# Substitutions in an antibody Fv modelled against bacterial single-stranded DNA-binding protein

The target was a bacterial single-stranded DNA-binding protein, which coats exposed DNA strands during replication and repair. The site centred on a helical stretch and its neighbouring loops and strands. Every structure and every effect on binding described here was predicted by computation, not measured.

Target sequence: MSQYSINRVVLVGRLTQDPELRALPSGTSVCAMRIACNSRQRDADGTYSERPNYFDVSSFGAAGENVAEFMRKGSRVAIDGRLEWREWEAEQKKRQAVSIVADSVMFLDSPGERRAEEGGELAGVGAGGADDGLDF

Starting Fv: VH: EVKLVESGEGLVKPGGSLKLSCAASGFTVSKHIMSWVRQTPEKRLDWVAYIAISSDLAYYADTVKGRFTISRDNARNTLYLQMSSLKSEDTAMYYCTRSTIESSNSVMDVWGTGTTVTVSS VL: DIVMTQSQKFMSTSVGDRVSVTCKASQNIGNYLAWYQQKSGQSPKVVIYSASSRYSGVPDRFTGSGSGTDFTLTISNVQSEDLAEYFCHQSKRFPRTFGGGTKLEIK

Predicted starting complex, target first:
Amino acid sequence: MSQYSINRVVLVGRLTQDPELRALPSGTSVCAMRIACNSRQRDADGTYSERPNYFDVSSFGAAGENVAEFMRKGSRVAIDGRLEWREWEAEQKKRQAVSIVADSVMFLDSPGERRAEEGGELAGVGAGGADDGLDF
Amino acid sequence: EVKLVESGEGLVKPGGSLKLSCAASGFTVSKHIMSWVRQTPEKRLDWVAYIAISSDLAYYADTVKGRFTISRDNARNTLYLQMSSLKSEDTAMYYCTRSTIESSNSVMDVWGTGTTVTVSS
Amino acid sequence: DIVMTQSQKFMSTSVGDRVSVTCKASQNIGNYLAWYQQKSGQSPKVVIYSASSRYSGVPDRFTGSGSGTDFTLTISNVQSEDLAEYFCHQSKRFPRTFGGGTKLEIK
């Protein structure tokens, strides 16, 4: 039964493009994000380099509308969500994809324009009450 | 009929405080991005503060940060602007606005009638 | 901050004419541009959003064009009720900023 499963994704990264908001037939808003979340890789010579990872993340309802309003290309974000798998047919072949659905979105770049002084940052981020950082 | 009505106009001395109210009807305040925009005597429009759909998320102009607080009372369907440490440059007509997102773009589609704040000695 | 510049503070026109109000952004704002109309003694009202989309109830004679940094609001067949001040507004980045306004006068 699905209630015994664990399905959680946590990411911290930056938007690679402006978020896109659309409405579902139900009237629910869906906001699409693409998040760069780079990994460090050790090269053959012992030095380190960054490997880019790009993840598509959807946010629904009020959270999605807030993402569309406040975030832009380059915005820093933390998400807590789940994986969603789907399958379809295209050109008579089965295709599959995994995407991420956000349950929570934290806006980490409150001074993304420095102008949003910490008083204008996203309130309620984590129990510690961060002023502009990665606070859970 | 969608409507926003501001109140709390006043004449205050520099350093004083004032609280503006914005009563909404015809829609639910908690389901929209709400904001305050002011118009100076020179007719320049300046945004002041935004409040997100969640009640705790707010964003302020640098010129008012630390002095003004936007808040929302969902039970009363009312938006507030608490102003303190007022300066002469805060003199303006204050509008509350409702934003809607059309085609991924924000638009202030409802404006109140405005309320006047005058700061002078 | 993104500066929105409306280089003409005043423009005169006649009923039936075609007039264009320009707005320049100091940075690329894509289509995150709206136009607001403010008649004397009234609060602003949105006319154009997303640079070129007319808001509900706005007459066909109002058109918006441009993207990136250069934007134009064009009013064809100007009517006396179009006498107002017009402001552009960017929603690309905080702080959200308005142009300085262009007052349209009828001769």

Numbering is sequential along each chain. Binder residues carry the prefix VH or VL, and unprefixed residues belong to the target. The helical part of the site presented A62, E65, N66, E69 and F70, flanked by D18 and R72 in loops and L21 and F107 in strands. Each mutant was built on, and compared with, the baseline, meaning the best design up to that point.

## 1. VH Y59T and VH S106Y

This pair was predicted to be very harmful. In the baseline, VH Y59 in CDR-H2 lay against F70, and VH S106 in CDR-H3 hydrogen-bonded to E69. Threonine offers much less surface to a phenyl ring, while tyrosine may be too bulky for the serine's place. The mutant could not be positioned reliably, so neither explanation could be checked.

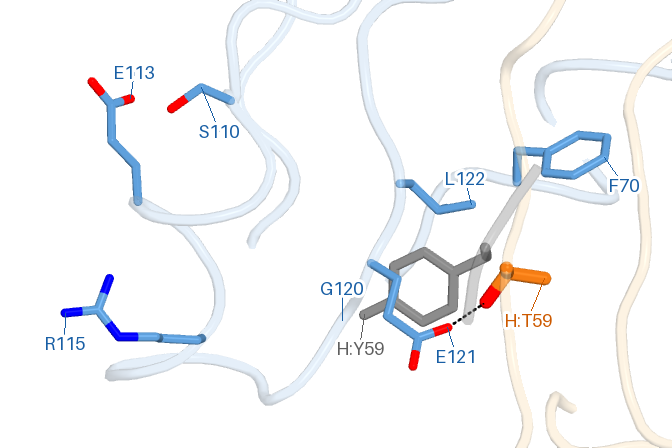
VH Y59T near target F70, with the old side chain in gray, the new one in orange and target residues in blue. Only one of the repeated predictions is pictured each time, with dashes for its possible hydrogen bonds; some don't hold up in repeat predictions, and the text doesn't count them.

## 2. VH Y59L and VL Y32V

The modelled interaction became much weaker with these substitutions, and no dependable binding arrangement emerged. Leucine kept VH position 59 hydrophobic but removed the ring beside F70. Valine shortened VL Y32 in CDR-L1, which had rested on D18 and R72. Lost packing at either position could have been responsible.

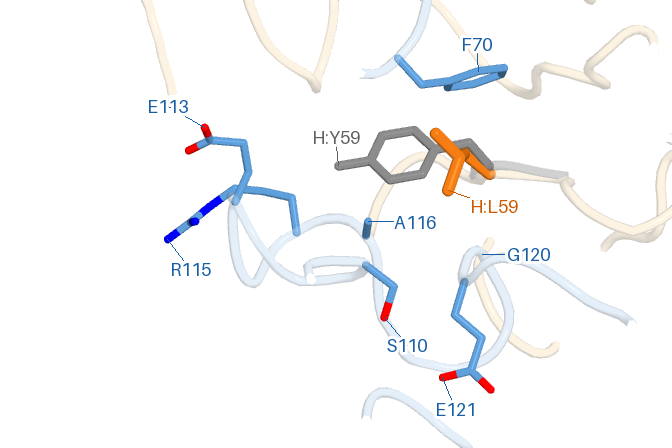
VH Y59L near target F70, overlaid on the baseline pose.

## 3. VH A58T and VL R96D

Together, these substitutions were predicted to do severe harm. VH A58 in CDR-H2 had only grazed E121. VL R96 in CDR-L3 had formed a salt bridge with E69 and a hydrogen bond to its backbone, despite lying near the like-charged R72. Aspartate would set a negative charge against E69, a plausible source of repulsion, although the mutant's placement was too uncertain to show it.

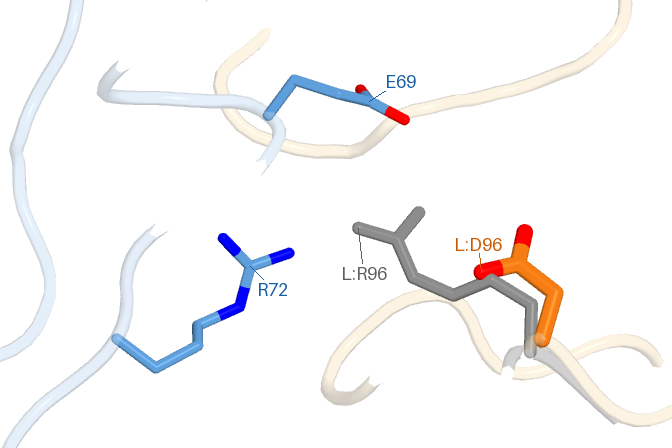
VL R96D with target E69 and R72, superimposed on the baseline pose.

## 4. VH Y59I and VL F94K

With this combination, the modelled interaction weakened sharply. Both VH Y59 and VL F94, in CDR-L3, had packed against F70. Replacing them with a branched aliphatic residue and a charged one probably dismantled the aromatic surroundings of that ring. No trustworthy complex was obtained.

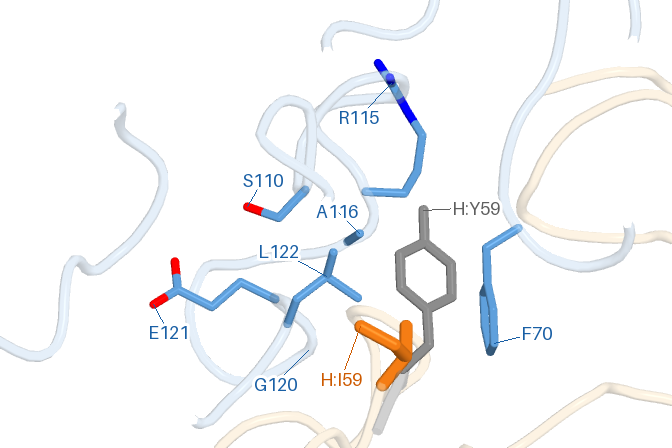
VH Y59I beside target F70, shown on the baseline pose.

## 5. VH A58S and VL K92N

A much weaker modelled interaction followed these substitutions, and the orientation of the Fv was unresolved. VL K92 in CDR-L3 had made a salt bridge with D18 and a backbone hydrogen bond to R72. Asparagine is shorter and neutral, so it could not preserve the ion pair. That seemed a likelier cause than the small change at the peripheral VH A58.

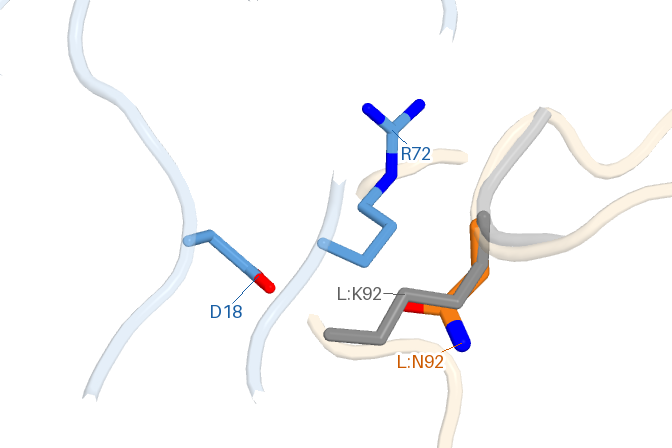
VL K92N with target D18 and R72, overlaid on the baseline pose.

## 6. VH E102H

On its own, VH E102H was predicted to be harmful. The glutamate, in CDR-H3, had no persistent contact with the target, and the histidine mutant could not be placed with confidence. The contacts did not explain the result.

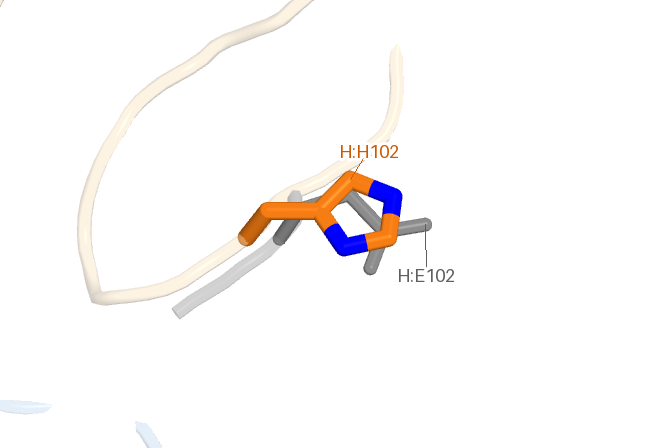
VH E102H on the baseline pose, with no target residue near enough to draw.

## 7. VH A58G and VH Y59H

Changing these adjacent residues left the modelled interaction far weaker, with no reliable pose. Histidine is a smaller, more polar partner for F70 than tyrosine, and glycine may have loosened CDR-H2. Every replacement of VH Y59 so far had accompanied a large predicted loss, suggesting that the tyrosine mattered, though none was made alone.

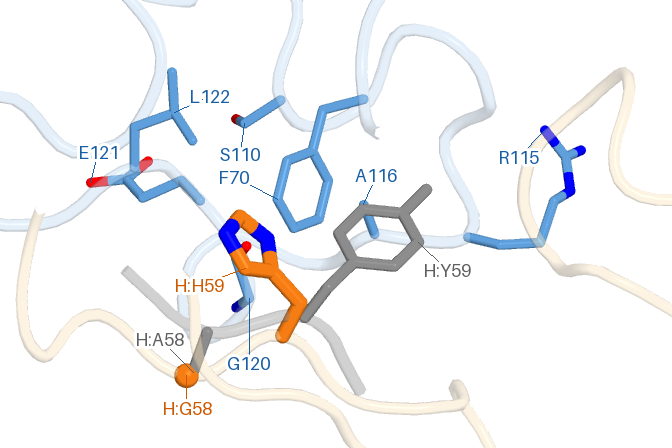
VH A58G and VH Y59H near target F70, superimposed on the baseline pose.

## 8. VH Y50K and VH E102H

The modelled interaction became stronger with this pair, which was carried forward as the new baseline. VH Y50 in CDR-H2 had only brushed E69. In a shifted pose, the lysine formed a salt bridge with E69 and packed against both E69 and F70, as suits a long hydrocarbon chain with a positive tip. VH H102 still made no lasting contact. Since VH E102H alone had been unfavourable, the gain probably came from the lysine.

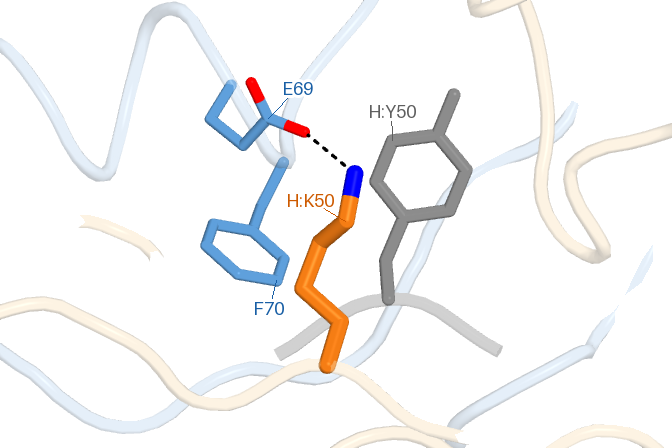
VH Y50K with target E69 and F70.

## 9. VH I53T and VL R93K

These substitutions were predicted to be strongly harmful. VH I53 in CDR-H2 had packed on A62, E65 and N66. Threonine kept the backbone hydrogen bond to N66 and added a side-chain one, but lost the packing. In CDR-L3, VL R93 had lightly touched R72 and K73, whereas lysine made no steady contact. The Fv adopted a different pose, so the cause was hard to assign, but the added hydrogen bond did not ensure a better design.

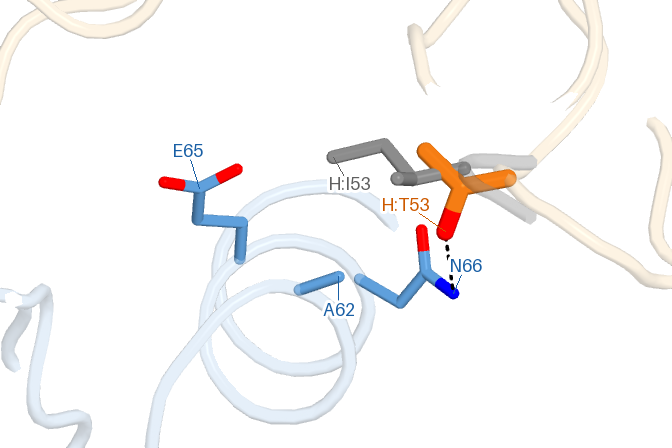
VH I53T with target A62, E65 and N66.

## 10. VL K92N

Introduced alone, VL K92N made the modelled interaction much weaker. The baseline lysine still paired with D18 and bonded through its backbone to R72, while the mutant had no well-defined placement. Asparagine could in principle retain a backbone bond, so the missing salt bridge was the likely cause. This also supported the reading of mutant 5.

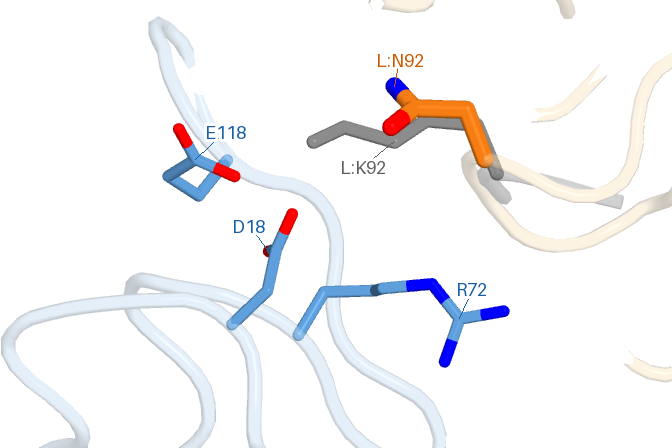
VL K92N near target D18, R72 and E118, shown on the baseline pose.

## 11. VH S106Y and VL R93W

The prediction for this pair was severe harm. Large aromatic residues replaced the serine bonded to E69 and the arginine skimming R72 and K73, and no credible arrangement resulted. VH S106Y had also been present in mutant 1, which hinted at crowding near E69, but the tryptophan could have contributed.

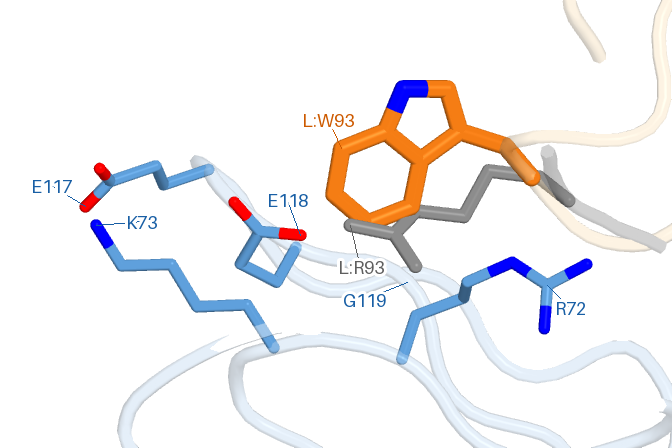
VL R93W near target R72 and K73, overlaid on the baseline pose.

## 12. VH L57F

VH L57F was predicted to be helpful and was adopted into the baseline. The leucine, in CDR-H2, had packed on F107. With a shift in pose, phenylalanine reached both F107 and F70. Its broad, flat ring probably covered this aromatic patch more fully, and here the gain belonged to a single substitution.

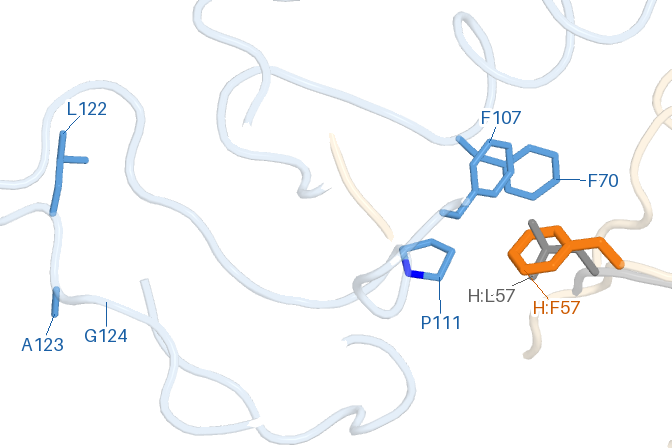
VH L57F with target F70, F107 and P111.

## 13. VH I53A and VL R96Q

This combination was predicted to be harmless but gave no clear gain, so the baseline stood. The pose shifted, and alanine gave up the packing on A62, E65 and N66 while keeping the backbone bond to N66. Glutamine lost the salt bridge to E69 but hydrogen-bonded to that residue, and it removed a positive charge near R72. These effects may have balanced, particularly with VH K50 available to pair with E69.

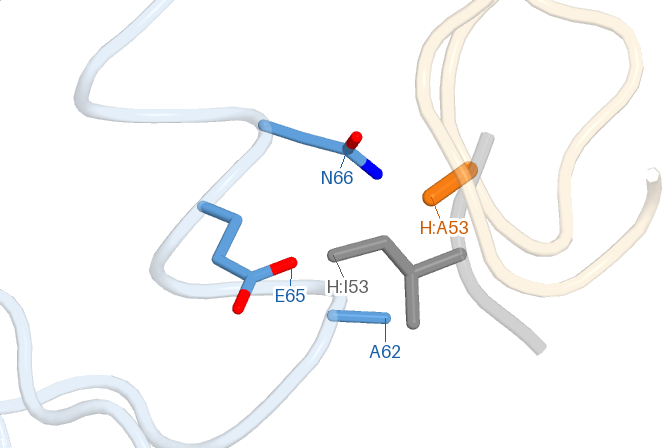
VH I53A with target A62, E65 and N66.

## 14. VH I53A

By itself, VH I53A left the modelled interaction essentially unchanged and was not retained. The helix packing again disappeared while the backbone bond to N66 remained. The isoleucine side chain therefore seemed dispensable, and VL R96Q had apparently been near neutral too. Lost packing alone was thus a poor explanation for mutant 9, where threonine's polarity or VL R93K may have mattered.

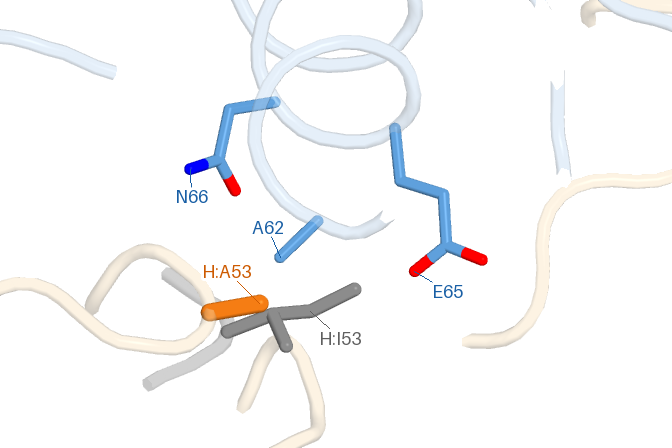
The single substitution VH I53A beside target A62, E65 and N66.

## 15. VL Y32R and VL R93L

The modelled interaction grew stronger with these substitutions, and both were kept. VL Y32 had by now packed only on R72. Arginine retained that packing and added a salt bridge to D18, at the price of bringing like charges together. Leucine turned the glancing contact of VL R93 into packing on R72 and removed a nearby positive charge, perhaps offsetting that cost. Elsewhere, VH I101 lost its packing on E69. Neither substitution was tested alone, so their contributions could not be separated.

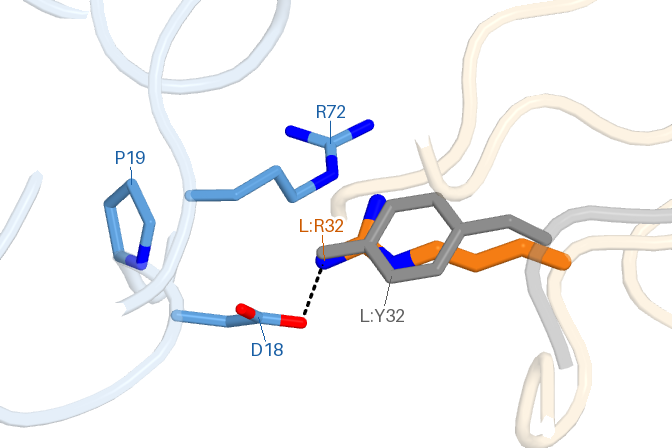
VL Y32R with target D18, P19 and R72.

## The resulting design

Mutant 15 was the best overall, carrying VH Y50K, VH L57F, VH E102H, VL Y32R and VL R93L. Its predicted interaction was far stronger than that of the starting Fv, and its interface was modelled with confidence.

Final Fv: VH: EVKLVESGEGLVKPGGSLKLSCAASGFTVSKHIMSWVRQTPEKRLDWVAKIAISSDFAYYADTVKGRFTISRDNARNTLYLQMSSLKSEDTAMYYCTRSTIHSSNSVMDVWGTGTTVTVSS VL: DIVMTQSQKFMSTSVGDRVSVTCKASQNIGNRLAWYQQKSGQSPKVVIYSASSRYSGVPDRFTGSGSGTDFTLTISNVQSEDLAEYFCHQSKLFPRTFGGGTKLEIK

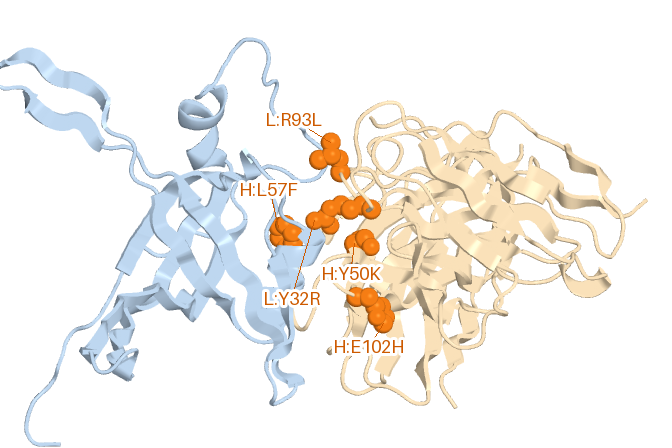
The final complex, with the target in pale blue, the binder in pale orange and side chains that differ from the start as orange spheres.

## What the predictions favored

Target F70 and F107 were best served by aromatic partners. Phenylalanine at VH 57 spanned both, while VH Y59 and VL F94 also packed on F70. At E69, the predictions favored lysine at VH 50, alongside the small hydrogen-bonding VH S106 and either arginine or glutamine at VL 96. At D18, they favored long, positive side chains, most clearly VL K92. VL R32 joined it in the best design, paired with a nonpolar VL L93 against R72.

Backbone hydrogen bonds from VL S91 and VL K92 to R72, and from VH position 53 to N66, also persisted, with either isoleucine or alanine accepted at the latter position. The clearest change to avoid was replacing VL K92 with neutral asparagine. On the weaker evidence of paired substitutions, the predictions also disfavored removing VH Y59 or VL F94, placing a bulky residue at VH 106, and setting an acidic side chain against E69.